# Fitting a minibinder to a Pontibacter fasciclin domain protein

A methionine sits on a helix of our target, a fasciclin domain-containing protein from Pontibacter, and a 74-residue helical minibinder gathers aromatic side chains around it. All structures and binding effects here are predicted by computation, and none has been measured.

Target: MLFNIMKLLYQKLYANIAIIVLLLVYLQPVQAQEMALVPKERMTLMQYVMQERPVLAGLITKAGLTPMLSDKELYTVLAPPEAELTALQQLAPARLRAVISNHILKGAYLEKDLKDGSTVETVAQTKLNIFRKKDHTLVDGVRIESANTQVENGVLHGLSGKLTLE

Starting binder: SDEEEQKPKDYEAFEKALAIANKILKELLKNVKDPEEKQKIARKVFAIAFPKVPPRNQTLFAQNYLKTLEILGQ

Predicted complex (target, then binder):
């Protein structure tokens, strides 16, 4: 009884101390942040999205998909422009999960792996049509604007717009 | 049944630690004038810290990350 309570308090104290130390270490002056750079190849998809695409990071979090993109299994994120995602912040978690899952492919697909005339299946089990043009790729009619961002557990492609929810 | 209805008390302790860290971050960035620069620095710090956050607290950490970015962008 008393030992169980002390064990629980001890665990909470350690969690507090670890977080405080972590934040103090990582809350460096502006100059110090440049010395602590992490190459994107060592980041997970979730870390990269948090650094570069904060609105998308928030939607992924509300959708409950953070663990999936932080794990070692390979995924491909098709990221719309941040401005097109702000309206989605009002959606309920289940609806966000459906929308965001429609933008995630299982497996690492570089642009070259997206074959002309093929379909790819999303985590939402929808199918996206791939068309290759001379100088760009269309995913369900939406252009890939910035391709082939490779991270530890997958690939991110920036899209010109949002994919349609099914 | 629904296990998410029972939140362990470590949520409160973690929330308090985040509040303290947010105050420290805001003070350290006080002399950075450009709100966009503040957000860029904060995003980097939170992204670096994220893997050390226990998985059960990652959603709360990310929610705090977004709220803090909103404040710093003002």
């Amino acid at each position: 009884m008393l030992f169980n309570i002390m064990k629980l308090l001890y665990q909470k104290l350690y969690a507090n101390i670890a977080i405080i130390v972590l934040l103090l270490v990582y809350l460096q002056p502006v100059q110090a942040q440049e010395m602590a750079l992490v190459p994107k190849e060592r980041m997970t998809l979730m870390q990269y999205v948090m650094q570069e695409r904060p609105v998308l990071a928030g939607l992924i979090t509300k959708a409950g998909l953070t663990p999936m993109l932080s794990d070692k299994e390979l995924y491909t994120v098709l990221a719309p422009p941040e401005a097109e995602l702000t309206a989605l912040q009002q959606l309920a978690p289940a609806r966000l999960r459906a929308v965001i899952s429609n933008h995630i492919l299982k497996g690492a697909y570089l642009e070259k792996d997206l074959k002309d005339g093929s379909t790819v299946e999303t985590v939402a089990q929808t199918k996206l049509n791939i068309f290759r043009k001379k100088d760009h790729t269309l995913v369900d009619g939406v252009r890939i604007e910035s391709a082939n961002t490779q991270v530890e557990n997958g690939v991110l492609h920036g899209l010109s717009g949002k994919l349609t929810l099914e | 049944s629904d296990e998410e209805e029972q939140k362990p008390k470590d949520y409160e302790a973690f929330e308090k630690a985040l509040a303290i860290a947010n105050k420290i971050l805001k003070e350290l960035l006080k002399n950075v004038k450009d709100p966009e620069e503040k957000q860029k620095i904060a995003r980097k710090v939170f992204a670096i810290a994220f893997p050390k956050v226990p998985p059960r607290n990652q959603t709360l950490f990310a929610q705090n990350y977004l709220k803090t970015l909103e404040i710093l962008g003002q």

That methionine is target M50, contacted by binder F50 on helix 2 and by binder F61 and Y65 on helix 3. Each candidate carries mutations in the binder and is compared with the working design, the best so far.

## Helix 1

F14 grazes target I19, and L18 has no lasting partner. What happens if both shrink, in F14->V/L18->A?

The modelled interface deteriorates, so the starting binder stays. In a shifted pose, V14 rests against target I17 and A18 brushes target N16 and I20. Losing hydrophobic bulk may alter how the helix sits.

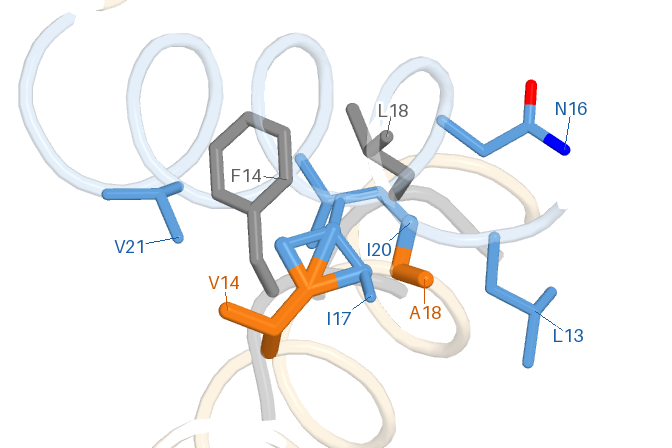
F14->V/L18->A near target N16, I17 and I20, with old side chains gray, new ones orange and target residues blue. In every panel, a dashed line is a polar contact in that particular model; the text goes by what most predictions agree on, which may be fewer bonds.

Now take F14->Y/I24->L, where I24 makes no consistent target contact. Can an added hydroxyl and a moved methyl group matter?

They can: the modelled interface improves, and this becomes the working design. The binder repositions, L24 meets target L23, Y14 has no regular partner, and binder K44 leaves target Q51. The leucine pairing may help, though neither mutation is tested alone.

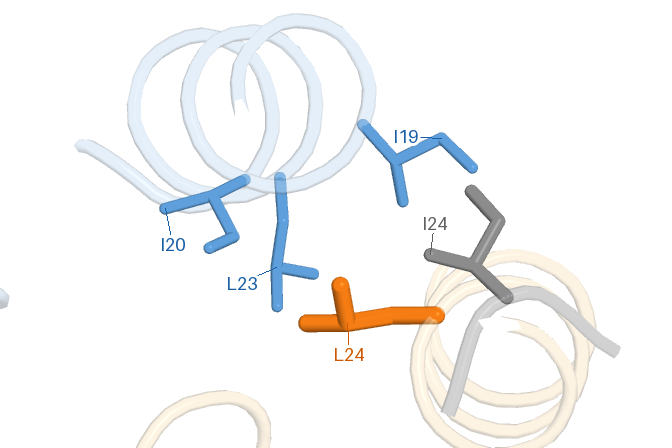
I24->L beside target I19, I20 and L23.

## Around the edges of the site

On helix 2, K52 lies against target L27 and Q28. What does the shorter, neutral side chain of K52->N do?

The modelled interface deteriorates sharply, and the binder cannot be placed reliably. Lysine's long carbon chain may supply packing that asparagine cannot, or its charge may matter.

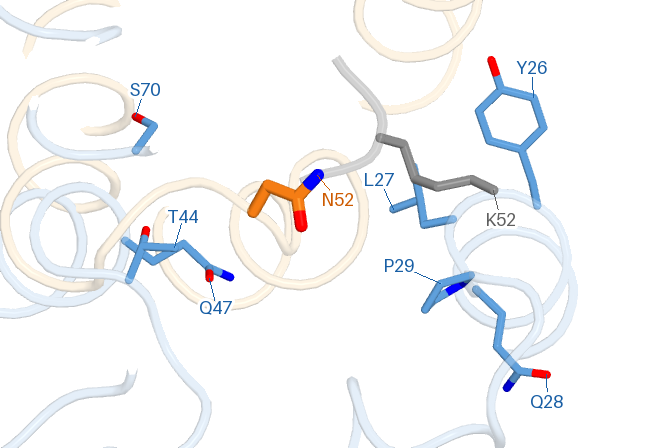
K52->N near target Y26, L27 and Q28.

I20 on helix 1 touches target L23 and Y26, while F46 on helix 2 only skims target M50. How does I20->Y/F46->L fare?

There is a large deterioration in the modelled interface. Y20 hydrogen-bonds to target E34, L46 still skims M50, and binder K44 regains target Q51. A polar contact may be poor compensation for isoleucine's hydrophobic packing, though the lost ring of F46 could also contribute.

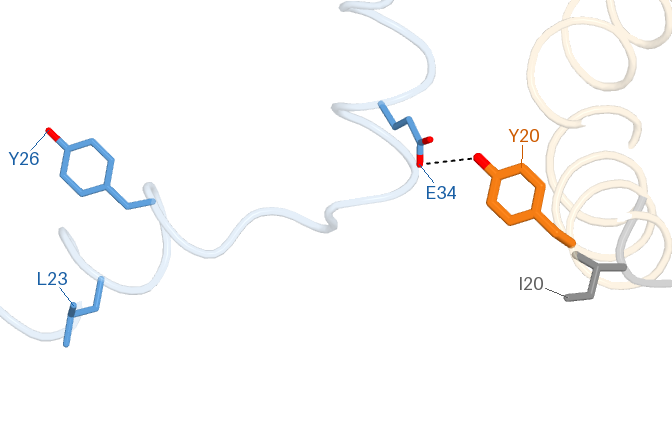
I20->Y with target L23, Y26 and E34.

K16 on helix 1 leans on target Y26, and L66 on helix 3 covers target G58 and T61. What should we expect from K16->R/L66->Y?

The modelled interface deteriorates badly. The pose moves, leaving R16 without a stable partner, while Y66 keeps G58, loses T61 and hydrogen-bonds to target Q89. Again, a new hydrogen bond seems not to repay lost packing.

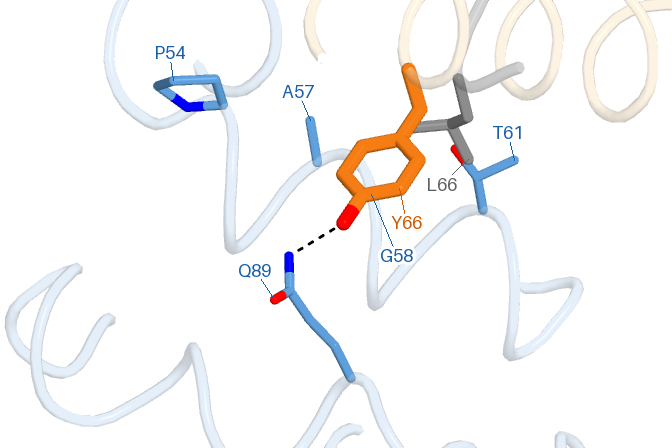
L66->Y among target G58, T61 and Q89.

## Helix 2 and the N-terminus

I48 on helix 2 nestles against target M35. What if it turns polar, with I48->N?

A steep deterioration of the modelled interface follows, with no dependable binding arrangement. An amide is costly to take out of water and probably makes a poor neighbor for methionine.

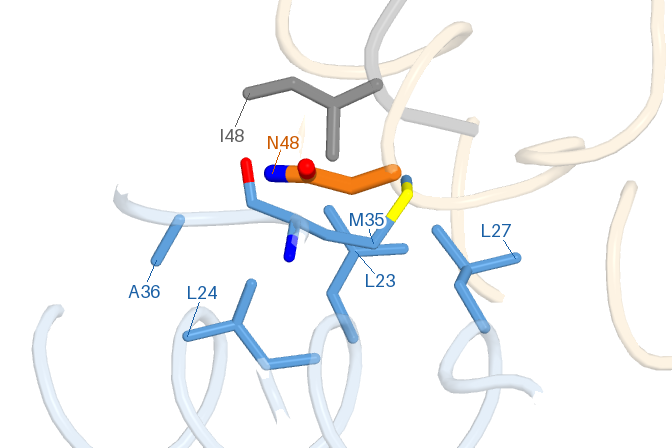
I48->N near target L27, M35 and A36.

R43, also on helix 2, lies along target Q51 and P54 and hydrogen-bonds to the Q51 backbone. How is R43->Y received?

The modelled interface deteriorates greatly, and the binder's position becomes uncertain. Tyrosine can donate a hydrogen bond, but probably not with the reach and geometry of arginine.

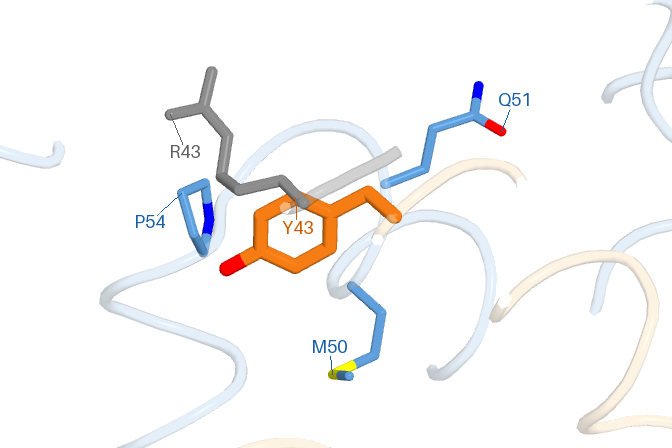
R43->Y beside target M50, Q51 and P54.

S1 sits in the loop at the binder's N-terminus, with no persistent target contact. Does adding a negative charge through S1->D change anything?

Yes, the modelled interface improves, and D1 joins Y14 and L24 in the working design. The pose adjusts and binder K44 touches target Q51 again, but D1 itself finds no steady partner. The contacts do not explain the gain.

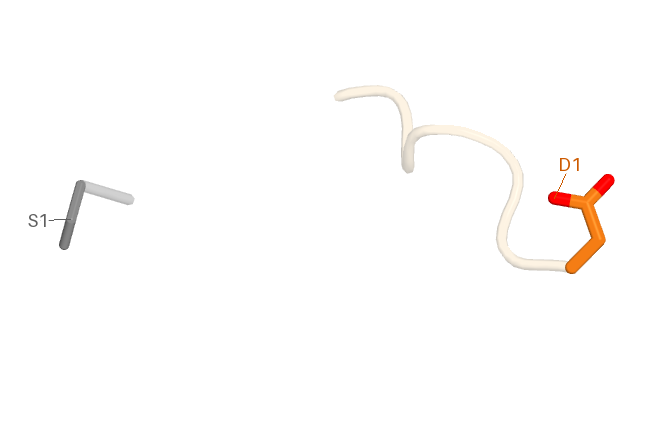
S1->D, with no target residue near enough to draw.

## The target patch from Q47 to A57

Y65 on helix 3 presses against target M50 and A57 and hydrogen-bonds to the M50 backbone. What comes of making it purely hydrophobic, with Y65->I?

The modelled interface deteriorates severely, and no trustworthy pose emerges. Isoleucine has neither the broad ring nor the hydroxyl, so it likely gives up packing and the hydrogen bond together.

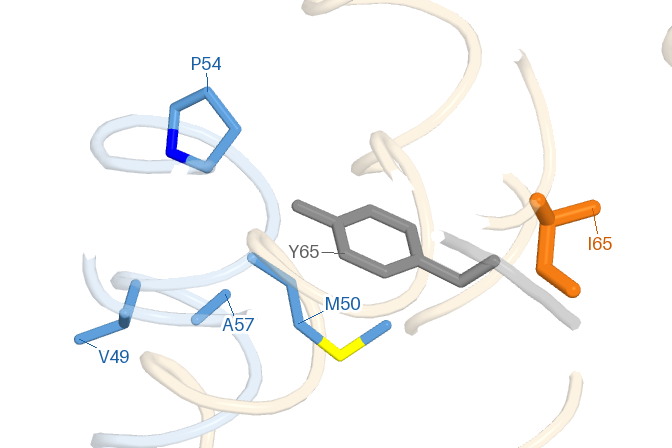
Y65->I facing target M50, P54 and A57.

Return to R43, with its hold on target Q51 and P54. What does the larger ring of R43->W bring?

It brings a major deterioration of the modelled interface, with the binder's placement unresolved. Tryptophan offers ample surface, but its donor is fixed in a rigid ring and may miss the Q51 backbone.

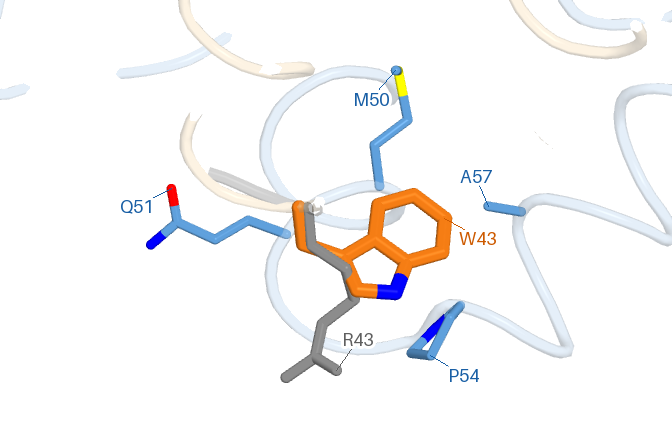
R43->W near target M50, Q51 and P54.

And if we go smaller against the same Q51 and P54, with R43->V?

Here too the modelled interface deteriorates heavily, without a credible pose. Valine is short, and its side chain cannot hydrogen-bond. Together, the three replacements suggest a need for arginine's long, flexible, charged donor.

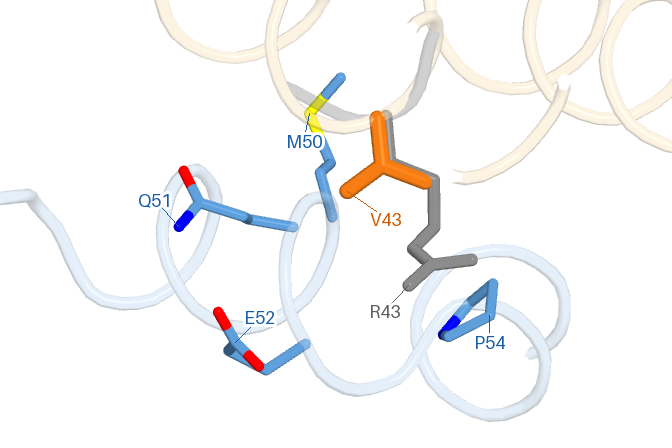
R43->V beside target Q51, E52 and P54.

One helical turn along, binder A47 sits against target Q47 and Q51, and its backbone hydrogen-bonds to Q47. What does extra bulk do in A47->L?

The modelled interface deteriorates markedly, and the prediction cannot settle the binder. Alanine probably allows a close approach between the helices that leucine obstructs.

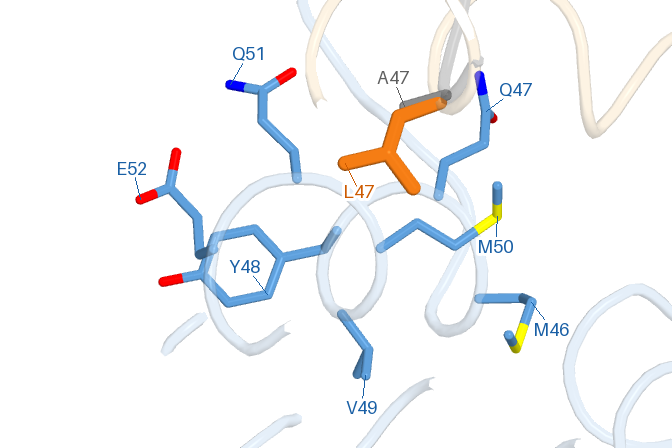
A47->L among target Q47, M50 and Q51.

K44 on helix 2 contacts target Q51, while Y65 holds target M50 and A57. How does the pair K44->Q/Y65->I behave?

The deterioration of the modelled interface is large, and the pose is in doubt. Since Y65->I does this alone, we learn only that glutamine at binder position 44 does not rescue it.

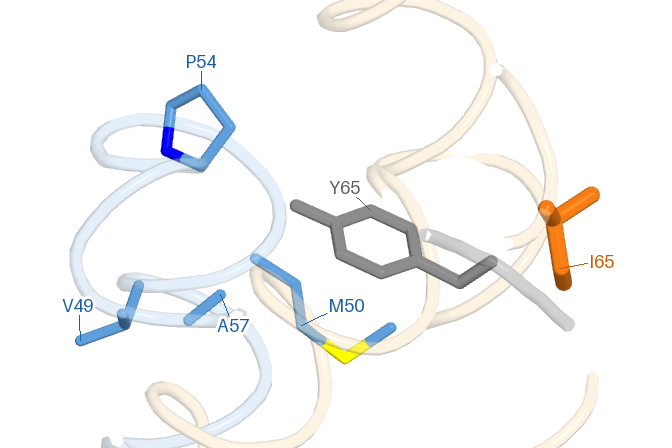
Y65->I with target V49, M50, P54 and A57.

## Where helices 2 and 3 meet the target

Binder F50 spreads across target M46, Q47, M50, T66 and S70. What follows when F50->L removes its ring?

The modelled interface improves, and L50 enters the working design. It touches only target M46, while binder R43 gains contact with target M50 and binder K44 releases target Q51. Perhaps the smaller side chain lets its neighbors seat better. Touching more residues need not mean fitting better.

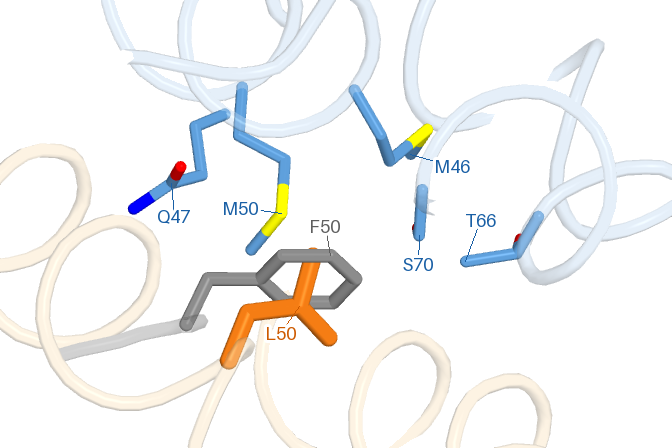
F50->L with target M46, Q47, M50, T66 and S70.

A47 still meets target Q47 and Q51, and Y65 target M50 and A57. What if one gains a hydroxyl and the other loses one, in A47->S/Y65->F?

The modelled interface deteriorates drastically, leaving no convincing placement. Phenylalanine cannot make tyrosine's bond to the M50 backbone, and serine may be awkward in a tight contact. Either or both could be responsible.

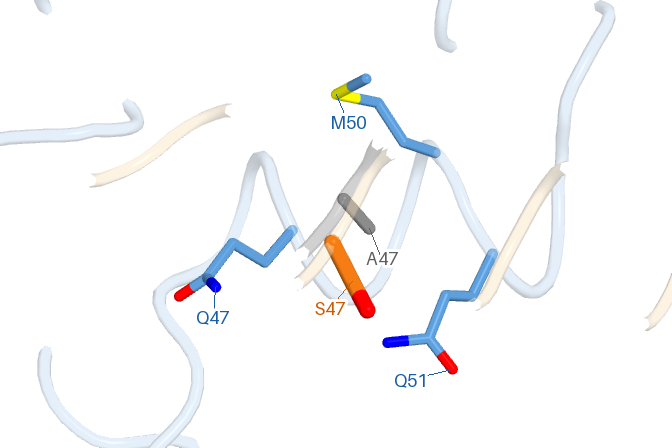
A47->S beside target Q47, M50 and Q51.

Q58 on helix 3 hydrogen-bonds to target S70. How does Q58->M do, with similar length but hydrophobic character?

It causes a pronounced deterioration of the modelled interface, and the binding geometry becomes unclear. Length alone seems insufficient, and the amide's bond to the serine is the likely loss.

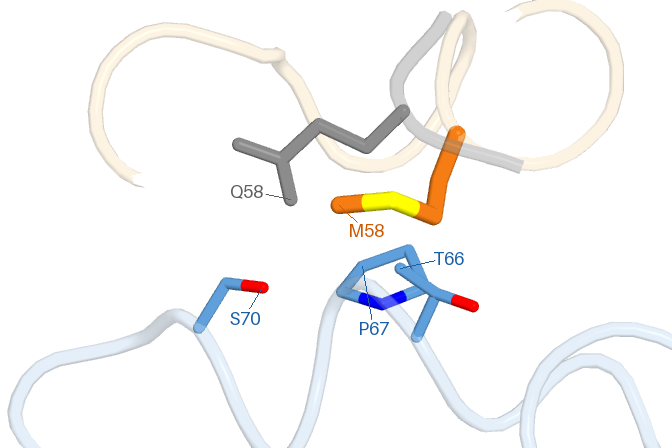
Q58->M near target T66, P67 and S70.

Binder F46 lightly touches target M50, the same residue that Y65 packs against and hydrogen-bonds to. What happens when both rings go, in F46->V/Y65->M?

The modelled interface deteriorates strongly, with no reliable pose. This agrees with the other candidates lacking Y65, although the valine may add a cost of its own.

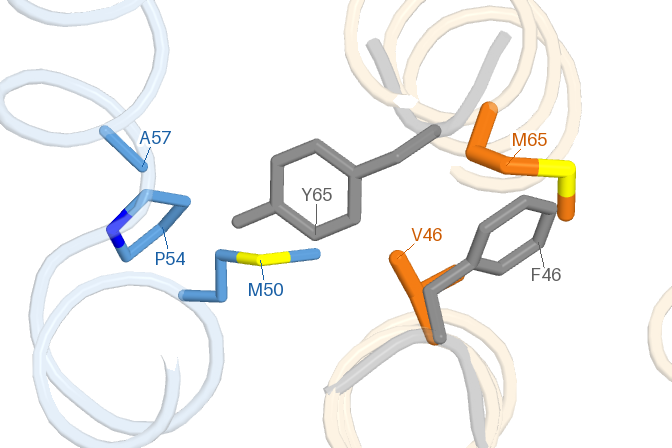
F46->V/Y65->M with target M50, P54 and A57.

L66 rests on target G58 and T61, and glycine leaves open surface on a helix. What does L66->W make of that space?

The modelled interface deteriorates by a wide margin, so the working design keeps its leucine. W66 contacts target P54, V55 and G58, leaving T61, which binder Q63 now touches. Tyrosine here also lost T61, which suggests that large rings fit this spot less well than leucine.

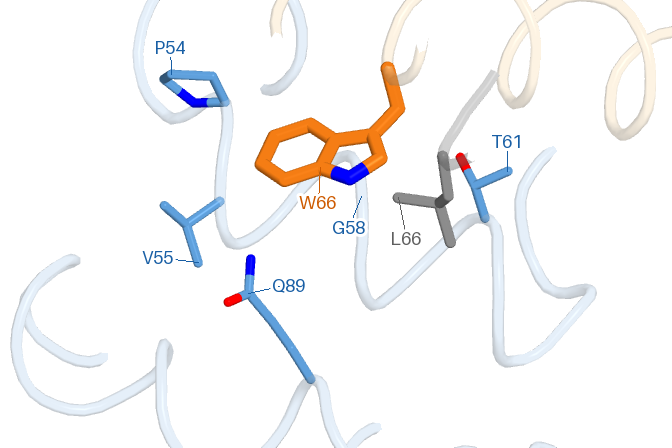
L66->W among target P54, V55, G58 and T61.

## What the target wants

The best design carries S1->D/F14->Y/I24->L/F50->L. Its modelled interface is greatly improved over the start and is predicted with confidence.

Best design: DDEEEQKPKDYEAYEKALAIANKLLKELLKNVKDPEEKQKIARKVFAIALPKVPPRNQTLFAQNYLKTLEILGQ

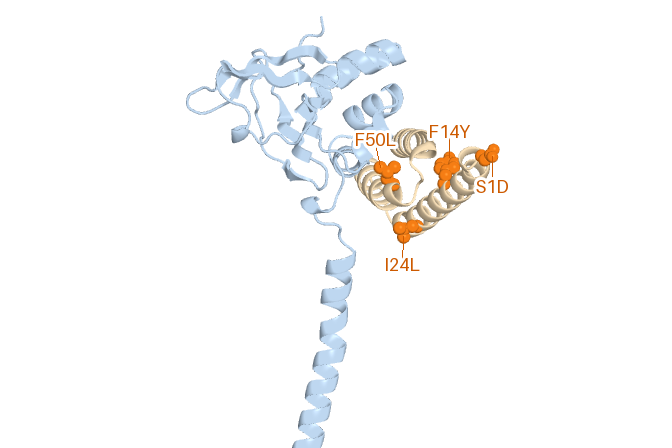
The final complex, with the target pale blue, the binder pale orange and side chains that differ from the start as orange spheres.

The predictions favor an interface carried by binder helices 2 and 3. On helix 2, they favor arginine at 43 to reach the backbone of target Q51, a small alanine at 47 against target Q47, and leucine over phenylalanine at 50 beside target M46. Binder P51 also meets Q47, but is never varied. On helix 3, they favor glutamine at 58 for target S70, tyrosine at 65 for both the side chain and backbone of target M50, and leucine at 66 over target G58 and T61. Binder A62, likewise never varied, adds contact with T61.

Away from this core, the predictions favor binder D1 and the pair Y14 and L24, for less certain reasons. They disfavor asparagine at binder positions 48 and 52, extra bulk at 47 and 66, and trading the hydrogen-bonding side chains at 43, 58 and 65 for more hydrophobic ones.